The target is L-threonylcarbamoyladenylate synthase from Bacteroidota.

Target sequence: MDEEIENEIQKALKILKSGGVILYPTDTVWGLGCDALNVRAINKVYRIKQRPVSKSLIVLLDSFENLEKYVAQVPDIVEDLIGNIEKPVTIIYDHARNLPKNLISSTGTVAIRVVKNEFCRQLIKELGRPLISSSANISGETTPLVFSQISKRIIDQVDYVVELSHDQFNQAKASTIIRIYASGAYEIIRD

Starting minibinder sequence: METIEERRKKVKEFMKRFEKFIEEHGPKEDEKLKKKKRKLIKELGLEPLIDVADEIVDLILDGN

The predicted pose of the binder on its target:
């Protein structure tokens, strides 16, 4: 493993385990996030973003195998959907469980992305808990597509800014969005 | 009865028109945005997907 990447993972882990908020690169846009099971940290993310608490956040996982911890019935086709789509894949699932209520919609759904980029995958694996991700902007403002577009207002409020990919130009591939039902029926919302 | 292909076409049209509205209006969650979302759902016959319409819009607005 690249020593620079490992060092940044260890720094981010320390912050996440302390209930802090990090700004980090993902397989889509830069994410503002925290330990998804830490309610106080989640509330800090909402405060930083000035986001209505009624709006959910996306949950990131390191592997398909960990979905069953947070989705009561993971349809058999999901592994193939994630594995056969090269782009980042965000799936909206029924019957969310074992997550704080503010991550679950009023009908029990949750949006989860099993990440494909190595930094997030390894970070989540070592944390042993899901990550929260939200775009790195004040709610109602334009989403930053690259690090340089992230406002100092966001940067100054997070507990740690991951020191990787700050000059990355091939960022911001939007995820494929899929709605999947507990029955296994699914709809491709966005390619 | 609506086919899967017909529904996919409607969803693609919703996303196209809503993204264009966001480009023109901005992503601010005000009454105009809420009204536009409801109007498009009704115009395109997407009431059967209403349970996730907010999540879809949130994903688009957040750049995910």
């Amino acid at each position: 493993m690249d020593e620079e990447i490992e060092n940044e993972i260890q720094k981010a882990l320390k912050i996440l385990k302390s209930g802090g908020v990090i700004l980090y690169p993902t397989d889509t846009v830069w994410g503002l996030g925290c330990d998804a099971l830490n309610v106080r940290a989640i509330n800090k993310v909402y405060r930083i973003k000035q986001r209505p608490v009624s709006k959910s956040l996306i949950v990131l996982l390191d592997s398909f195998e960990n979905l069953e911890k947070y989705v009561a019935q993971v349809p058999d086709i999901v592994e193939d959907l994630i594995g056969n789509i090269e782009k980042p894949v965000t799936i909206i699932y029924d019957h969310a469980r074992n997550l704080p209520k503010n991550l679950i919609s009023s009908t029990g759904t949750v949006a989860i992305r099993v990440v494909k980029n190595e930094f997030c995958r390894q970070l989540i694996k070592e944390l042993g808990r899901p990550l929260i991700s939200s775009s790195a902007n004040i709610s109602g403002e334009t989403t930053p597509l690259v690090f340089s577009q992230i406002s100092k207002r966001i940067i100054d409020q997070v507990d740690y800014v991951v020191e990787l990919s700050h000059d990355q130009f091939n960022q911001a591939k939007a995820s494929t969005i899929i709605r999947i039902y507990a029955s296994g029926a699914y709809e491709i919302i966005r390619d | 009865m609506e086919t899967i292909e017909e529904r996919r076409k409607k969803v693609k049209e919703f996303m196209k028109r809503f993204e264009k509205f966001i480009e023109e209006h901005g992503p601010k969650e005000d009454e105009k945005l809420k009204k536009k979302k409801r109007k498009l759902i009704k115009e395109l016959g997407l009431e059967p997907l209403i349970d996730v319409a907010d999540e879809i819009v949130d994903l688009i607005l957040d750049g995910n």

The structures here are computed rather than measured, so every effect on binding is a prediction.

## Candidate 1: D62Q

Q: Does D62Q, in the binder's third helix, weaken binding?

A: No, predicted binding looks unaffected. Neither version can be placed reliably on the target, so there are no contacts to compare. The starting design remains the parent, the best design so far and the basis for the next swap.

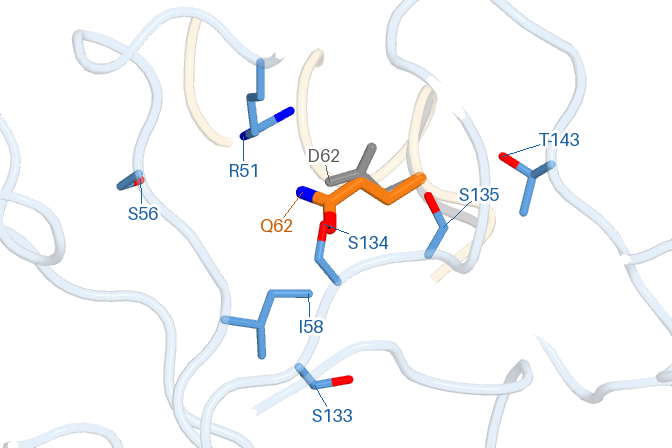
D62Q near target Arg51, Ser134 and Ser135, with the old side chain gray, the new one orange and target residues blue. Each close-up shows one of several predicted models, with close polar atoms joined by dashes; the text counts only contacts that most of the models share.

## Candidate 2: P27D

Q: Does P27D, in a binder loop, make this binder stickier to the target?

A: Yes, it is predicted to be stickier. The previously uncertain placement becomes defined, with Asp27 resting against target Thr142 and hydrogen-bonding to the backbone and side chain of target Thr143. Aspartate's side chain accepts hydrogen bonds that proline's cannot, which may explain the gain. This candidate becomes the parent.

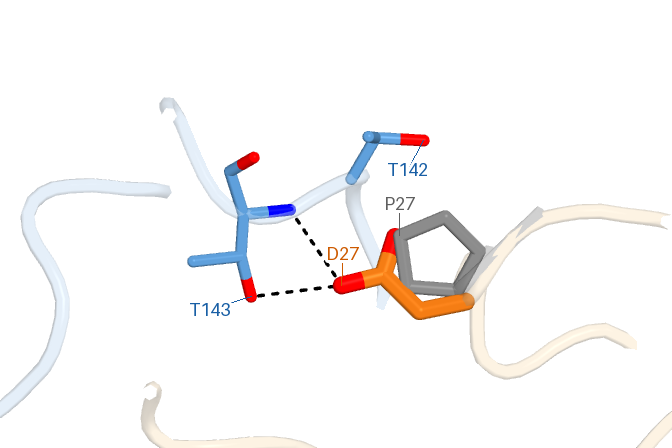
P27D beside target Thr142 and Thr143, with the old binder overlaid on the new pose.

## Candidate 3: N64F

Q: Does N64F, at the binder's tail, undermine what the parent already does well?

A: Yes, it undermines predicted binding. Asn64 hydrogen-bonds to target Arg113 and, through its backbone, to target Arg190. With phenylalanine, the whole binder's placement becomes uncertain, suggesting that this spot suits a small polar group better than a bulky ring. The parent stays.

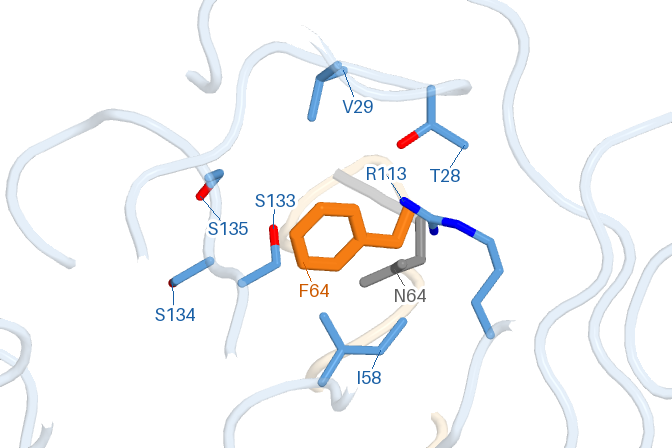
N64F near target Thr28, Ile58 and Arg113.

## Candidate 4: E29L

Q: What would you expect the loop swap E29L to do to binding, if anything?

A: Probably weaken it, according to the prediction. Glu29 makes a salt bridge with target Lys55 and a backbone hydrogen bond with target Gly140, whereas leucine finds no lasting contact. Binder Asp30 takes over the bridge, but binder Met15 and Glu19 lose their hold around target Arg190. The swap is dropped.

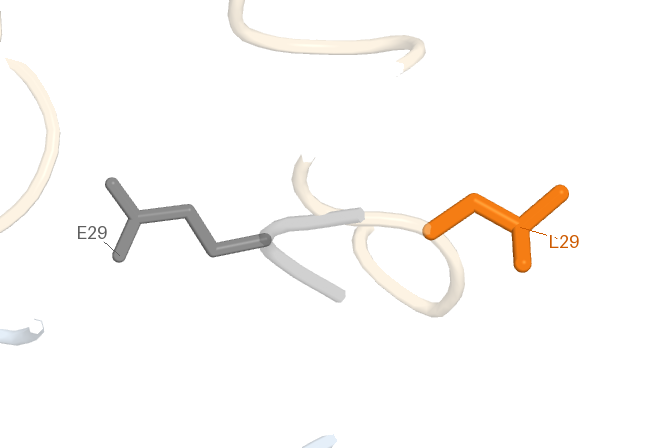
E29L, with the old binder overlaid on the new pose and no target residue near enough to draw.

## Candidate 5: P48S

Q: How does P48S, in the third helix, change binding?

A: It leaves predicted binding about as is. Pro48 has no consistent contact, and serine only grazes target Tyr181 and Glu187. The binder shifts, gaining salt bridges to target Asp191 and Arg179 while losing contacts at target Ile189 and Arg190, perhaps an even trade. The parent stays.

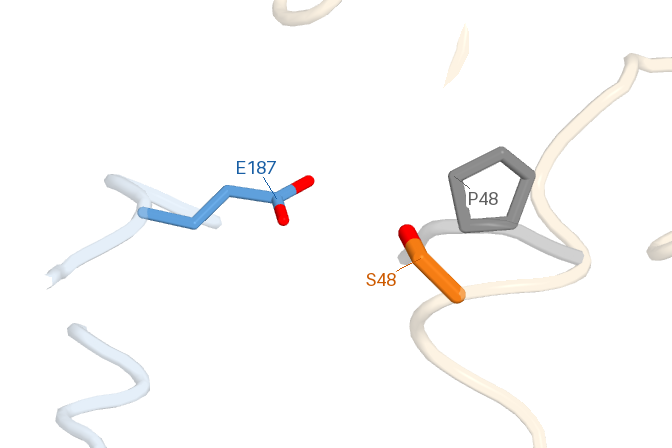
P48S near target Glu187, with the old binder overlaid on the new pose.

## Candidate 6: D27A

Q: Does the loop swap D27A weaken binding?

A: Yes, it is predicted to. Alanine gives up aspartate's contacts with target Thr142 and Thr143 and merely brushes target Gly140. Binder Glu19, Glu29 and Gly63 also lose polar contacts. This supports the idea that aspartate's hydrogen bonds help seat this parent, and Asp27 stays.

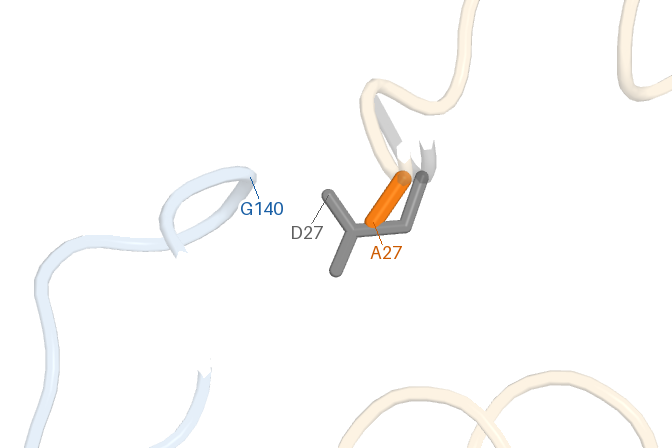
D27A near target Gly140, with the old binder overlaid on the new pose.

## Candidate 7: K37M

Q: Does K37M, in the second helix, make the binder stickier?

A: Yes, far stickier in the prediction, although neither side chain holds a contact with the target. Elsewhere, binder Asp30 replaces Glu29 as the partner of target Lys55, and the backbone of binder Pro48 hydrogen-bonds to target Tyr181. Binder Asp27 leaves target Thr142, and binder Glu19 loses its salt bridge. Methionine may alter how the helices settle together, but the contacts do not establish why the gain is so large. This candidate becomes the parent.

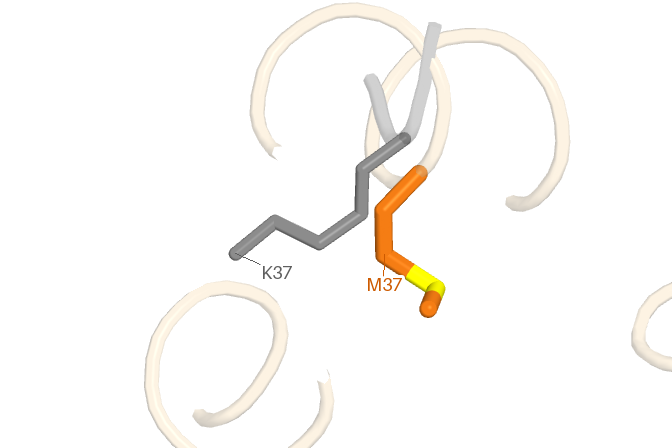
K37M, with the old binder overlaid on the new pose and no target residue within drawing range.

## Candidate 8: V52I

Q: Does V52I, in the third helix, undermine the parent's grip?

A: No, it is predicted to keep pace. Valine lies against target Ile92, Thr109 and Arg179, and isoleucine retains the contacts with Ile92 and Arg179. Either branched hydrophobic side chain seems to fit. The parent keeps Val52.

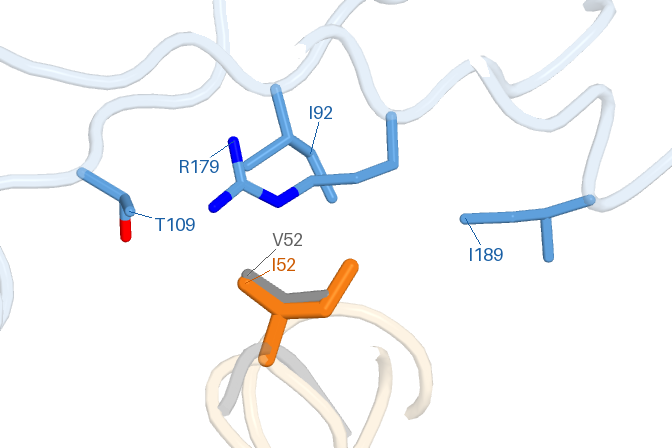
V52I among target Ile92, Thr109, Arg179 and Ile189.

## Candidate 9: L49N

Q: What would you expect L49N, in the third helix, to do to binding?

A: It is expected to weaken it greatly. Leu49 nestles against target Arg179, Glu187 and Ile189, which asparagine only skims. Leucine probably covers the isoleucine and the carbon stems of the charged residues, a job ill suited to a polar amide. Leu49 stays.

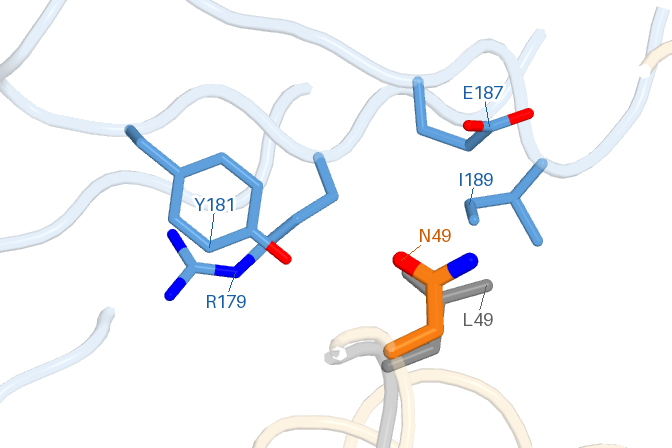
L49N facing target Arg179, Tyr181, Glu187 and Ile189.

## Candidate 10: L59D

Q: Briefly, how does L59D, in the third helix, change binding?

A: It erodes predicted binding. Leu59 sits on a strand surface formed by target Ile58, Thr90, Ile92, Ala111 and Ile177. Aspartate hardly reaches this largely hydrophobic patch, where burying a charge is probably costly too. The swap is dropped.

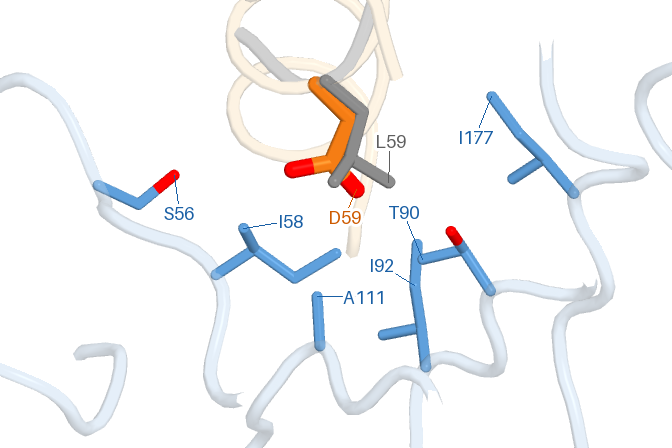
L59D among target Ile58, Thr90, Ile92, Ala111 and Ile177.

## Candidate 11: L44F

Q: Does L44F, in the second helix, weaken binding?

A: No, it strengthens predicted binding. Neither residue has a lasting target contact, but binder Asp62 now presses against target Ser134 and hydrogen-bonds to the backbone of target Ser135. The larger ring may act indirectly, by adjusting the binder's internal packing. This candidate becomes the parent.

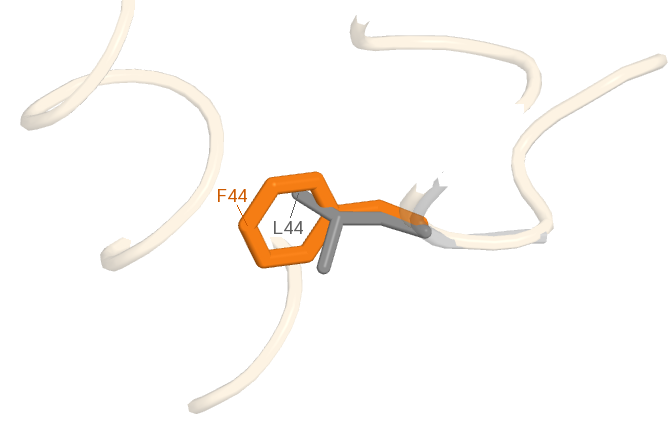
L44F, with no target residue close enough to show.

## Candidate 12: D58Y

Q: Does D58Y, in the third helix, make the binder stickier?

A: No, it is modelled as less sticky. Tyrosine keeps the contact with target Lys55 but loses aspartate's hydrogen bonds to the backbone and side chain of target Ser56. Binder Arg8 and Met15 also lose contacts. A short hydrogen-bond acceptor appears to suit this target loop, and Asp58 stays.

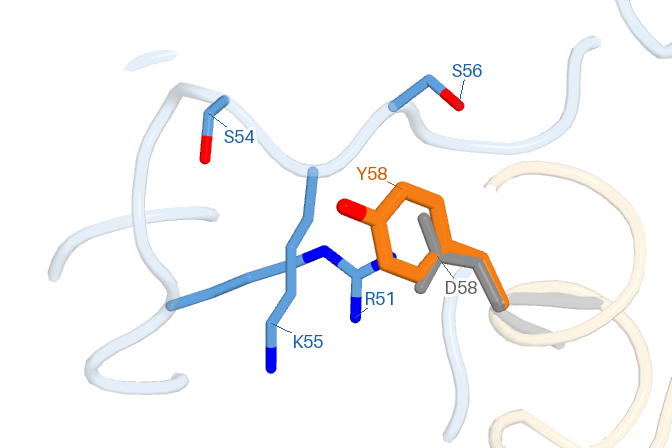
D58Y beside target Arg51, Ser54, Lys55 and Ser56.

## Candidate 13: V11I

Q: Does V11I, in the first helix, undermine what the parent does well?

A: No, predicted binding keeps pace. Both side chains lean on target Glu187 and Ile189, so the extra carbon seems to add little. Binder Asp62 loses its bond to the backbone of target Ser135 without evident cost. The parent stays.

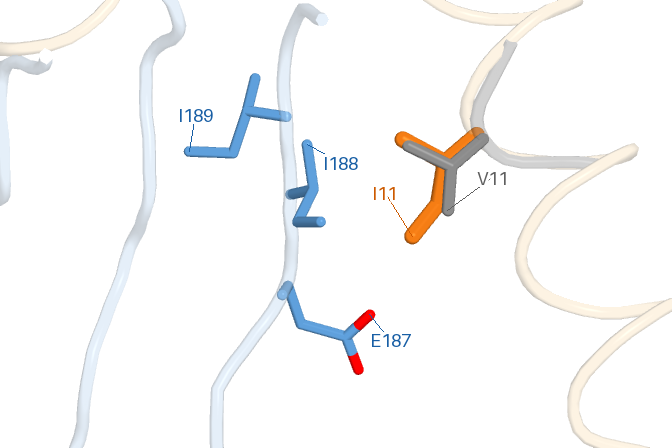
V11I next to target Glu187, Ile188 and Ile189.

## Candidate 14: D30E

Q: What, if anything, would you expect D30E, in the second helix, to do to binding?

A: Probably nothing, by the prediction. Both acids lie against target Lys55 and form a salt bridge with it, suggesting that either length serves. Binder Asp62 again loses its bond to the backbone of target Ser135. The parent keeps Asp30.

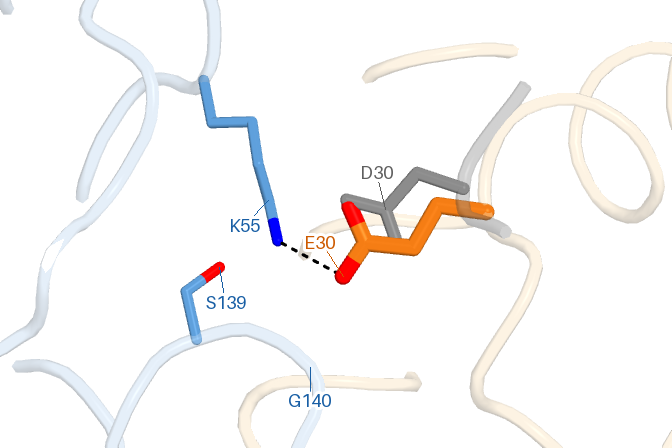
D30E near target Lys55, Ser139 and Gly140.

## Candidate 15: L49G

Q: In short, how does L49G, in the third helix, change binding?

A: It erodes computed binding. Glycine has no side chain to replace leucine's packing against target Arg179, Glu187 and Ile189, and only brushes target Tyr181 and Ile189. New contacts from binder Val11, Phe14 and Asn64 may soften the loss. As with asparagine, missing hydrophobic bulk is the likely problem. Leu49 stays.

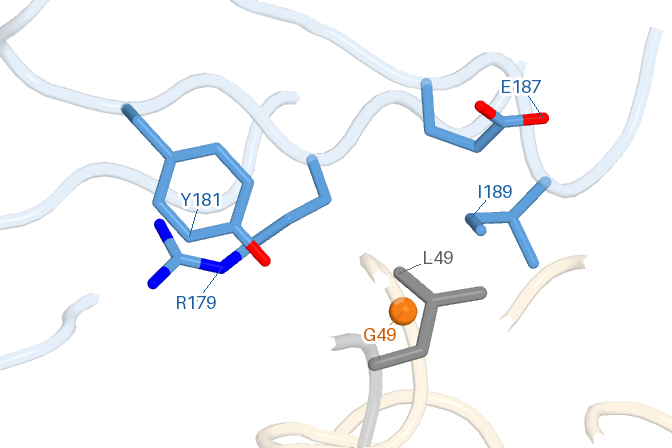
L49G opposite target Arg179, Tyr181, Glu187 and Ile189.

## Candidate 16: R7T

Q: Does R7T, in the first helix, weaken binding?

A: Yes, in the prediction it does. Arg7 lies along target Glu187 and forms a salt bridge with it. Threonine makes no stable contact, presumably because it lacks both the reach and the charge. Arg7 stays.

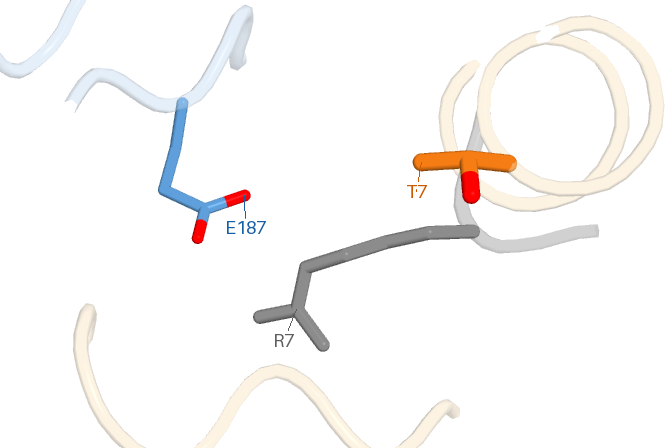
R7T beside target Glu187.

## The resulting design

The best design carries P27D, K37M and L44F and is predicted to bind far better than the start.

Final sequence: METIEERRKKVKEFMKRFEKFIEEHGDKEDEKLKKKMRKLIKEFGLEPLIDVADEIVDLILDGN

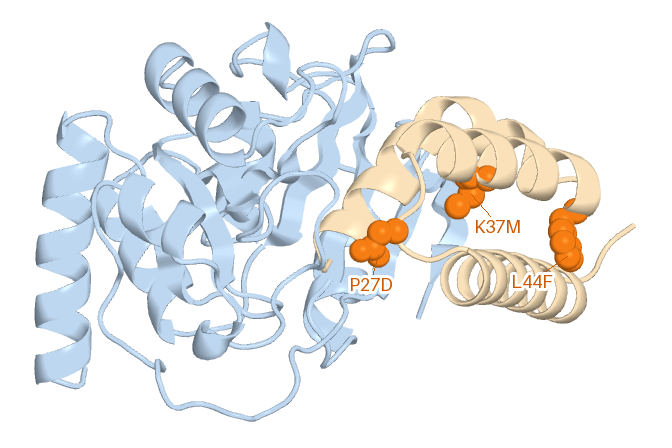
The final complex, with the target pale blue, the binder pale orange and side chains that differ from the start as orange spheres.

## What this target wants

The predictions favor hydrophobic side chains on the binder's third helix, laid against the target's strands: leucine at 49 and 59, and valine or isoleucine at 52. On the first helix, Met15 and either valine or isoleucine at 11 cover target Ile189.

Around that patch they favor matched polar partners: binder Arg7 for target Glu187, an acid at binder position 30 for target Lys55, binder Asp58 for target Ser56, and binder Asn64 for target Arg113. In the final model, binder Asp62 also engages target Arg51, Ser134 and Ser135.

Binder Met37 and Phe44 are favored despite making no lasting target contact. Binder Asp27 helps early on, though it lies outside the final interface.

The predictions argue against asparagine or glycine at binder position 49, an acid at 59, aromatic rings at 58 or 64, and a short neutral side chain at 7.